Scientist: The target is a bacterial HEPN domain-containing protein, with this sequence: MKAEIRTLIAYRLERANEALAEANLLLECGFANTAVSRLYYSCFYAVSALLLAKGFSSAKHSGIRSLFHQHFVKTGVIKANSGRLYDRFFDNRQRGDYQDLVRFDPNDVLAWHIEAKQFVETIETLVQEELKRPE

The starting minibinder is: SSAEEELRELLRPFGRRAYRIIRRFAGEREVEAFVRILKKKSPEEARRLLKRLIKFFEKVAEEEEEEQ

This is the structural model for those sequences.
């Protein structure tokens, strides 16, 4: 695997972990809806890194979701429950301009943070396994 | 609301735009929750938290502009 691609994969995993930390800060500050958005982005950046390690990419969030399901969920590499978790985050993400219309319970978001962290850790393990494969 | 006025006052040392950047990403309910959280902290702790949050929202705002 080319050094440039390894660097990009590592950067996306770094962004995933940054988004988890951002979600935690937002929860501490009472910004539950914005925290939900950052939880989605943490999973999105992790999945983007995994797909890139397998030679796949997409410019669209829906493309990343479709590739993730096609190559990892439907094949059984990742458990169906984890695929459903990603889809829930994909559906629940909110922009700041919709804050008054949708309300998330902070206790639910705290539980979702735990799930997102575990999801990212699972993806990181798969990325490391892929990076160790001979070309 | 009184929470909005309290947040404005707490943000005054950070400049006129600080309130606007937070309100770009936070509605009235989140402002109320945030003010309650800040009131439980010492003034120094509250100031550090505000600084971190303003910096974070400035980063997010820049990211959104790049996506357009």

Colleague: All the structures and outcomes here come from computed models of the binding interface, not from measurements.

Scientist: The first binder mutant is Val31Ile + Phe56Tyr. Val31, in helix 3, has no steady target contact, while Phe56, in helix 4, rests against target Glu22, Leu26 and Arg38. Stronger binder, weaker binder, or no change?

Colleague: No change is predicted, so the starting design remains the incumbent. Ile31 only grazes target Phe31, and Tyr56 keeps the same partners, suggesting there is room for its added hydroxyl.

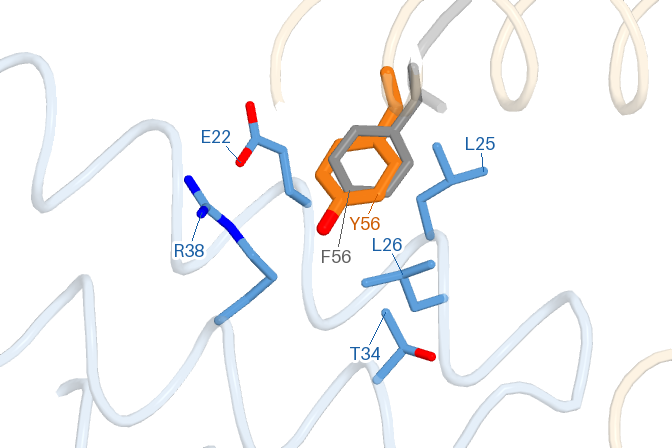
Phe56Tyr, with the old side chain gray, the new one orange, and target residues including Glu22, Leu26 and Arg38 blue. Dashes in these pictures mark polar contacts in a single prediction; only those that persist from model to model count as bonds in the text.

Scientist: In helix 3, Glu30 lies against target Phe31 and hydrogen-bonds to the backbone of target Asn33, while Ala33 brushes target Gly30. If built, would Glu30Asp + Ala33Lys beat the incumbent?

Colleague: Probably not; they are predicted to be even. The shorter Asp30 still meets target Phe31 but lacks the hydrogen bond. Lys33 only skims target Cys29 and Gly30, neither of which offers it an opposite charge.

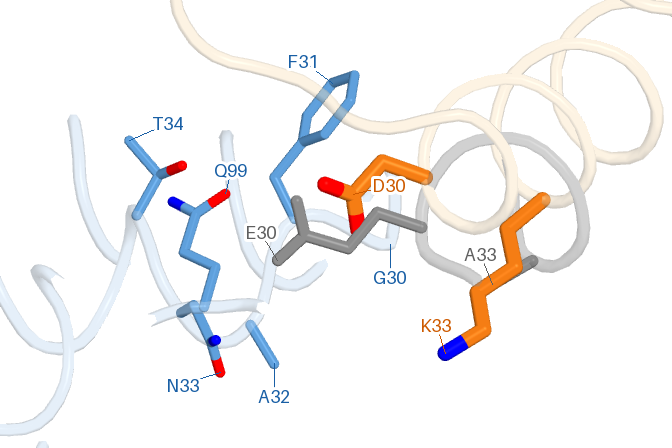
Glu30Asp + Ala33Lys beside target Gly30, Phe31 and Asn33.

Scientist: Take Gly27Ser + Phe34Leu + Lys59Arg. Loop residue Gly27 grazes target Gln99, Phe34 in helix 3 covers target Cys29 and Phe31, and Lys59 in helix 4 forms a salt bridge with target Glu22. Would you anticipate weaker binding?

Colleague: No, better binding is predicted, and this becomes the incumbent. Ser27 brushes target Asp100, Leu34 keeps both partners, and Arg59 keeps the bridge despite nearing target Arg15. Elsewhere, binder Ala33 settles against target Gly30, and target Glu28 gains a salt bridge from binder Lys41 and contact with binder Leu49. Those additions may explain the gain, but no single mutation can be credited.

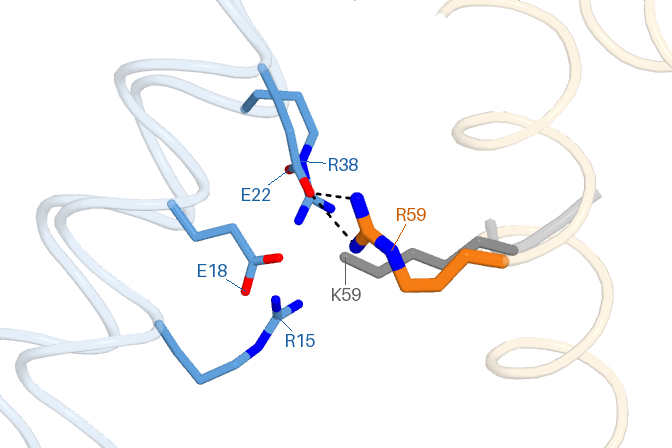
Lys59Arg among target Arg15, Glu18, Glu22 and Arg38.

Scientist: Binder Glu30 and helix 4's Phe57 both lean on target Phe31. Should Glu30Trp + Phe57Leu be considered a gain-of-binding mutant?

Colleague: No, the predicted effect is neutral, although the binder shifts position. Trp30 meets target Phe31, Tyr98 and Leu101 and hydrogen-bonds to target Thr34, while Leu57 just reaches target Tyr98. Other contacts come and go, including the loss of binder Ala26's with target Phe31, so gains and losses may cancel.

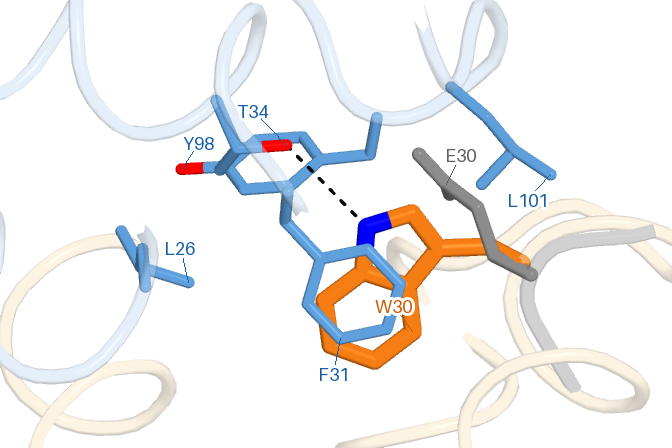
Glu30Trp near target Phe31, Thr34, Tyr98 and Leu101, with the old binder laid onto the new pose.

Scientist: Glu30Leu changes that same neighbor of target Phe31 on its own. Which bin does it belong in: stronger, weaker or unchanged?

Colleague: Far weaker, by prediction, with no reliable bound arrangement. Size seems an unlikely cause, since tryptophan is tolerated in a double mutant. Glutamate, aspartate and tryptophan side chains can all hydrogen-bond, whereas leucine's cannot, which may matter here.

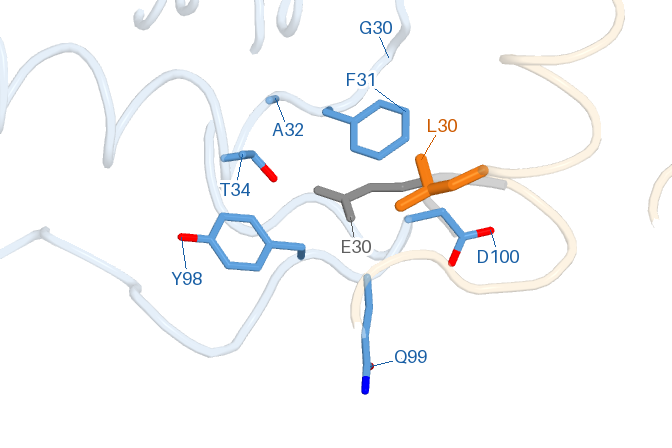
Glu30Leu with target Gly30, Phe31, Thr34 and Tyr98.

Scientist: Ala26, in the binder's loop, also sits against target Phe31. Assuming Ala26Tyr were made, would it outdo the incumbent?

Colleague: Probably not; it is expected to fall far short. The binder can no longer be placed with confidence. A plausible inference is that a space suited to alanine's methyl group cannot take a large ring.

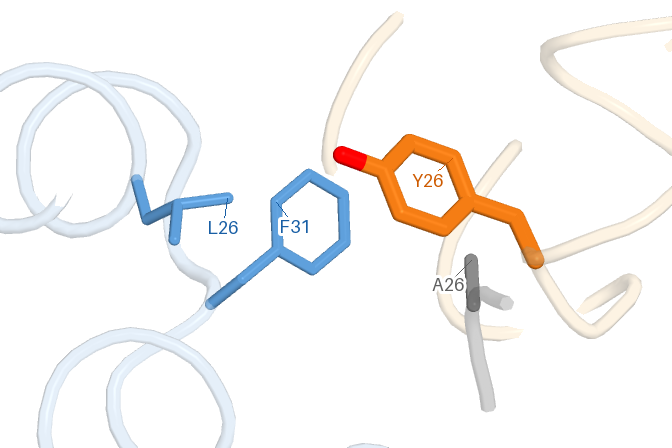
Ala26Tyr next to target Leu26 and Phe31.

Scientist: Glu64, in helix 4, forms a salt bridge with target Arg95. Would one expect Glu64Met to bind less well?

Colleague: No, comparable binding is expected. The uncharged Met64 makes no lasting target contact, so the bridge apparently contributes little, as is common when water competes for charged groups.

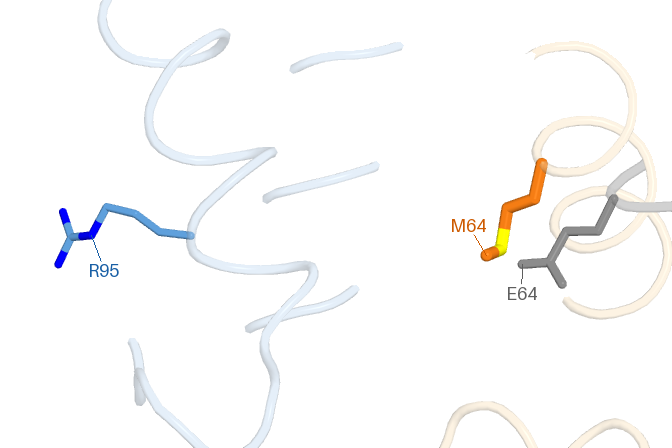
Glu64Met and target Arg95.

Scientist: Binder Phe56 now contacts target Glu22, Leu26, Thr34 and Arg38. Does Phe56Tyr alone count as a gain of binding?

Colleague: No, it is modelled as neutral. Tyr56 retains only target Glu22 and Leu26, and binder Ala33 loses its packing against target Gly30. Either aromatic ring seems to supply what this position needs.

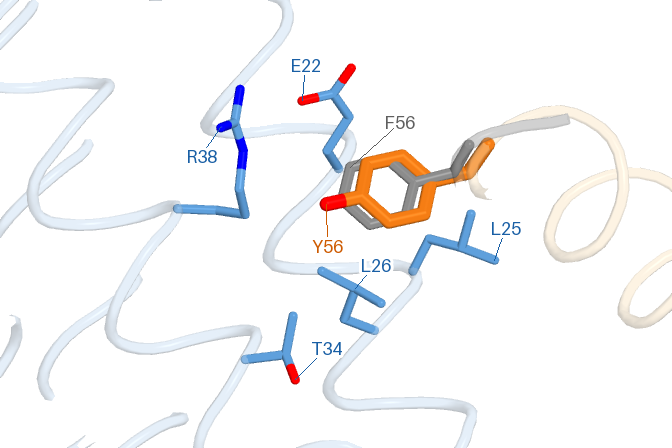
Phe56Tyr amid target Glu22, Leu26, Thr34 and Arg38.

Scientist: The binder's loop residue Ser27 only lightly touches target Asp100. How would you sort Ser27Ala: stronger, weaker or no change?

Colleague: No change in predicted binding. Ala27 has no steady partner, and binder Ala33 again eases off target Gly30. The serine hydroxyl appears dispensable.

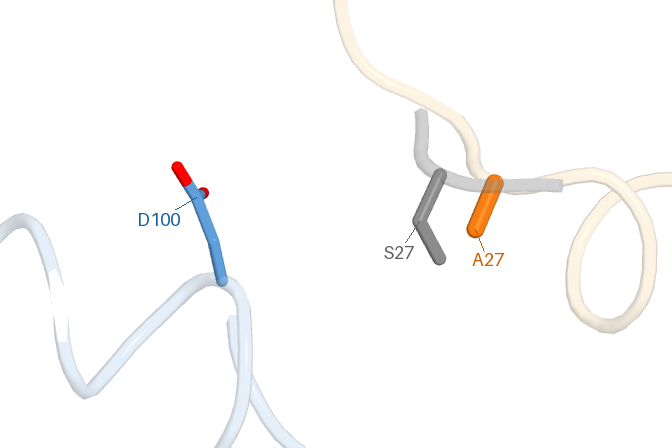
Ser27Ala near target Asp100.

Scientist: The incumbent still has Glu30 against target Phe31. Would Glu30Asn, once built, bind better?

Colleague: Most likely, yes; it is predicted to improve and becomes the incumbent. Asn30 keeps that contact and hydrogen-bonds to the backbone of target Gly30. A short, neutral amide, able to donate hydrogen bonds as well as accept them, may suit this target loop better than an acid.

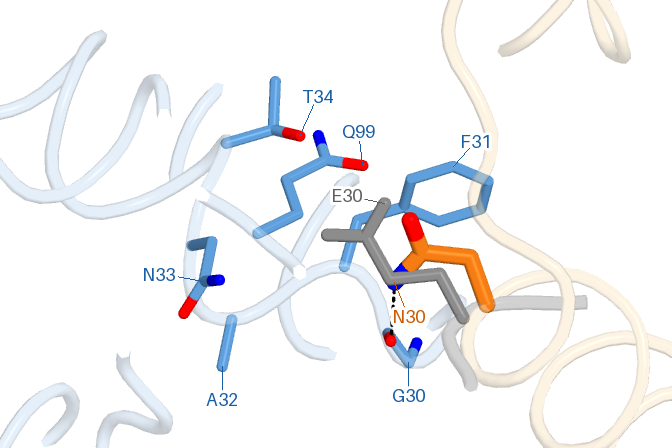
Glu30Asn alongside target Gly30, Phe31 and Asn33.

Scientist: Consider Ala26Arg + Phe57Leu + Arg59Phe. Ala26 and Phe57 touch target Phe31, and Arg59 pairs with target Glu22 near target Arg15. Do you anticipate poorer binding?

Colleague: Yes, much poorer binding is anticipated, and no trustworthy complex emerges. Bulk at position 26 is again suspect, and phenylalanine at 59 cannot form a salt bridge, but the effects cannot be separated.

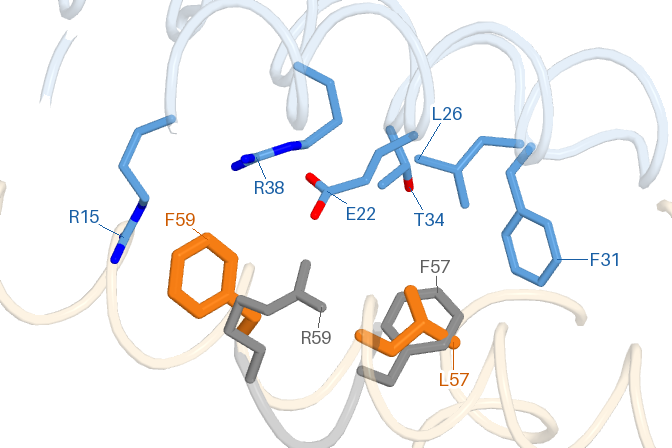
Phe57Leu + Arg59Phe with target Arg15, Glu22 and Phe31.

Scientist: Ala26Tyr + Leu49His + Arg52Tyr alters the loop contact with target Phe31 and two helix 4 residues: Leu49, against target Glu28 and Cys29, and Arg52, against target Leu25. Is it a gain-of-binding mutant?

Colleague: No, it is predicted to lose heavily, and its placement is uncertain. Ala26Tyr is already damaging alone and could account for this, so we learn little about the other two mutations.

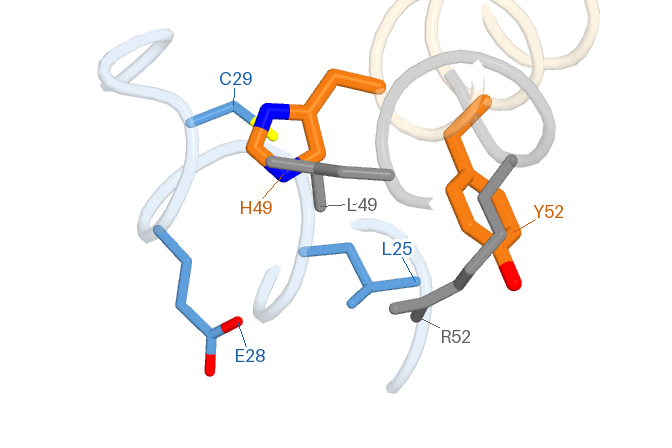
Leu49His + Arg52Tyr beside target Leu25, Glu28 and Cys29.

Scientist: Phe57Asn replaces a binder ring that meets target Phe31. Stronger, weaker or the same?

Colleague: Much weaker in the prediction, which finds no convincing way to dock it. Leucine is tolerated here alongside Trp30, albeit in a shifted arrangement, so the position may need a nonpolar side chain more than a ring specifically.

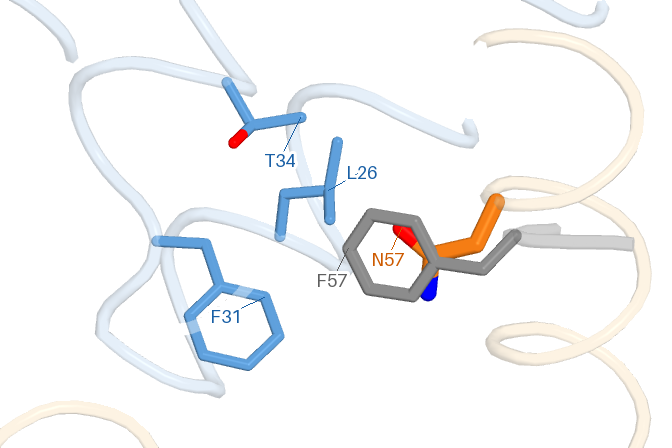
Phe57Asn near target Leu26, Phe31 and Thr34.

Scientist: In helix 4, Phe56 contacts target Glu22, Leu26, Thr34 and Arg38, and Glu63 forms salt bridges with target Arg15 and Arg38. If Phe56Tyr + Glu63Arg were built, would it beat the incumbent?

Colleague: Most likely, yes; with better computed binding, it takes over. Tyr56 rests on target Glu22 and Leu26, and Arg63 bridges to that glutamate despite lying near both target arginines. Binder Arg59 no longer sits close to target Arg15, while binder Asn30 loses its bond to target Gly30. Since Phe56Tyr alone is neutral in an earlier background, the rearranged charges may be responsible, though Glu63Arg is not tested separately.

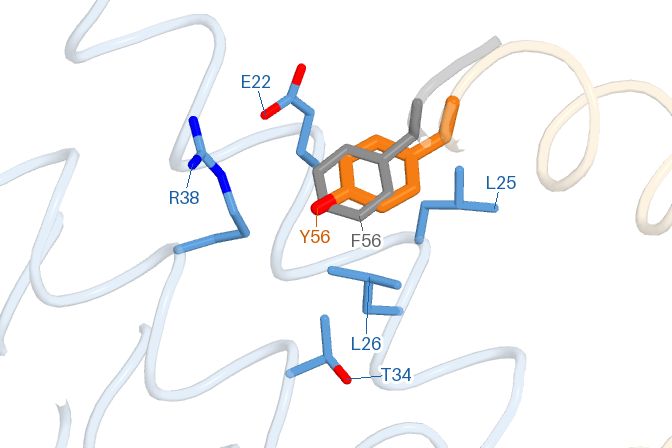
Phe56Tyr with target Glu22, Leu25, Leu26 and Arg38.

Scientist: Binder Arg52 now lies along target Leu25 and pairs with target Glu28, while binder Tyr56 covers target Glu22 and Leu26. Would you expect Arg52Ile + Tyr56Met to bind less well?

Colleague: Yes, far weaker binding is expected. Ile52 loses the salt bridge and scarcely reaches target Leu25, whereas Met56 keeps both partners. That points toward position 52, but losing the ring at 56 may also matter.

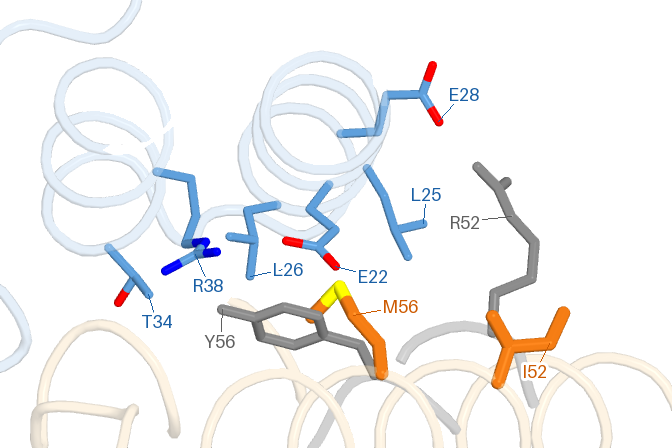
Arg52Ile + Tyr56Met facing target Glu22, Leu25, Leu26 and Glu28.

Scientist: Leu53, in helix 4, nestles against target Cys29 and Phe31. Should Leu53Phe be called a gain of binding?

Colleague: No, a large loss is predicted. Phe53 keeps both partners and adds target Leu25 and Leu26, so the contacts alone don't explain it. Perhaps the larger, rigid ring strains an already close fit.

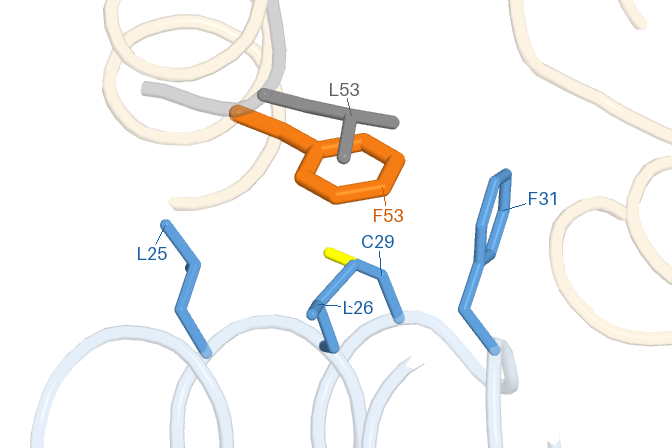
Leu53Phe among target Leu25, Leu26, Cys29 and Phe31.

Scientist: Binder Leu34 and Leu53 share target Cys29 and Phe31. Where does Leu34Met + Leu53Lys fall: stronger, weaker or unchanged?

Colleague: Far weaker, as modelled, with no dependable bound structure. Burying lysine's charge against this nonpolar patch is a likely cost, though Met34 may contribute.

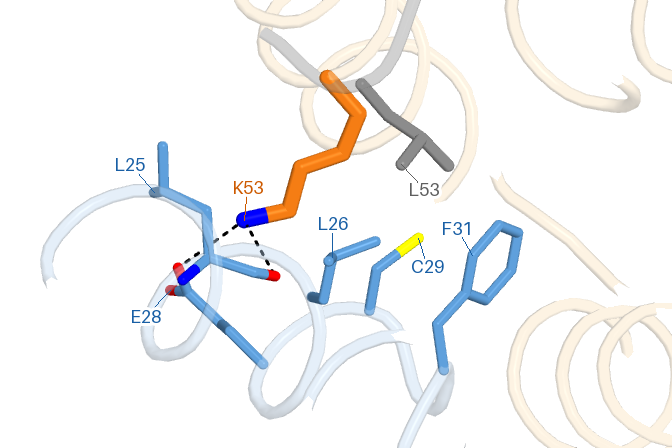
Leu53Lys near target Leu26, Glu28, Cys29 and Phe31.

Scientist: Which design comes out best overall?

Colleague: The one carrying Gly27Ser + Glu30Asn + Phe34Leu + Phe56Tyr + Lys59Arg + Glu63Arg. It is predicted to bind far better than the start, with a confidently modelled interface. Its sequence is: SSAEEELRELLRPFGRRAYRIIRRFASERNVEALVRILKKKSPEEARRLLKRLIKYFERVAEREEEEQ

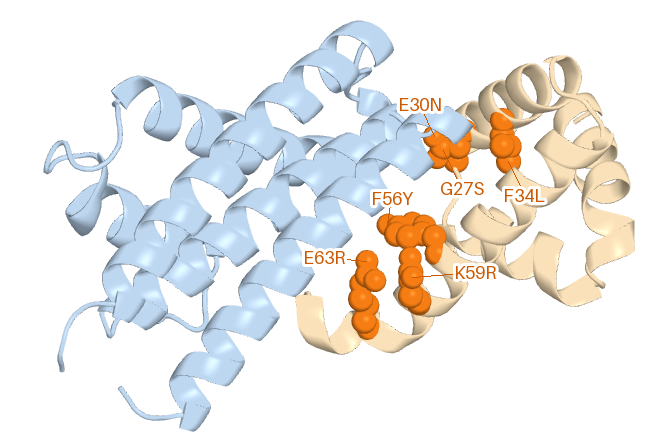
The final complex, with the target pale blue, the binder pale orange, and side chains that differ from the start as orange spheres.

Scientist: So what does this target want from a binder?

Colleague: The predictions favor a close nonpolar fit around target Cys29 and Phe31, supplied by binder Ala26, Leu34, Ile37, Leu49, Leu53 and Phe57. They favor a small residue at binder position 26, leucine at 53 and a hydrophobic side chain at 57. Asparagine does best of those tried at 30, and either phenylalanine or tyrosine serves at 56.

Around that core, the favored design pairs charges: binder Arg52 with target Glu28, binder Arg59 and Arg63 with target Glu22, and binder Glu66 and Glu67 with target Arg15. Glu67 also engages target Arg38, Tyr41 and Tyr45, although no mutant probes either of those binder glutamates.

The predictions argue against bulk at 26, leucine at 30, a small polar residue at 57, phenylalanine or probably a charge at 53, and giving up Arg52 and Tyr56 together. Touching more of the target does not by itself improve predicted binding.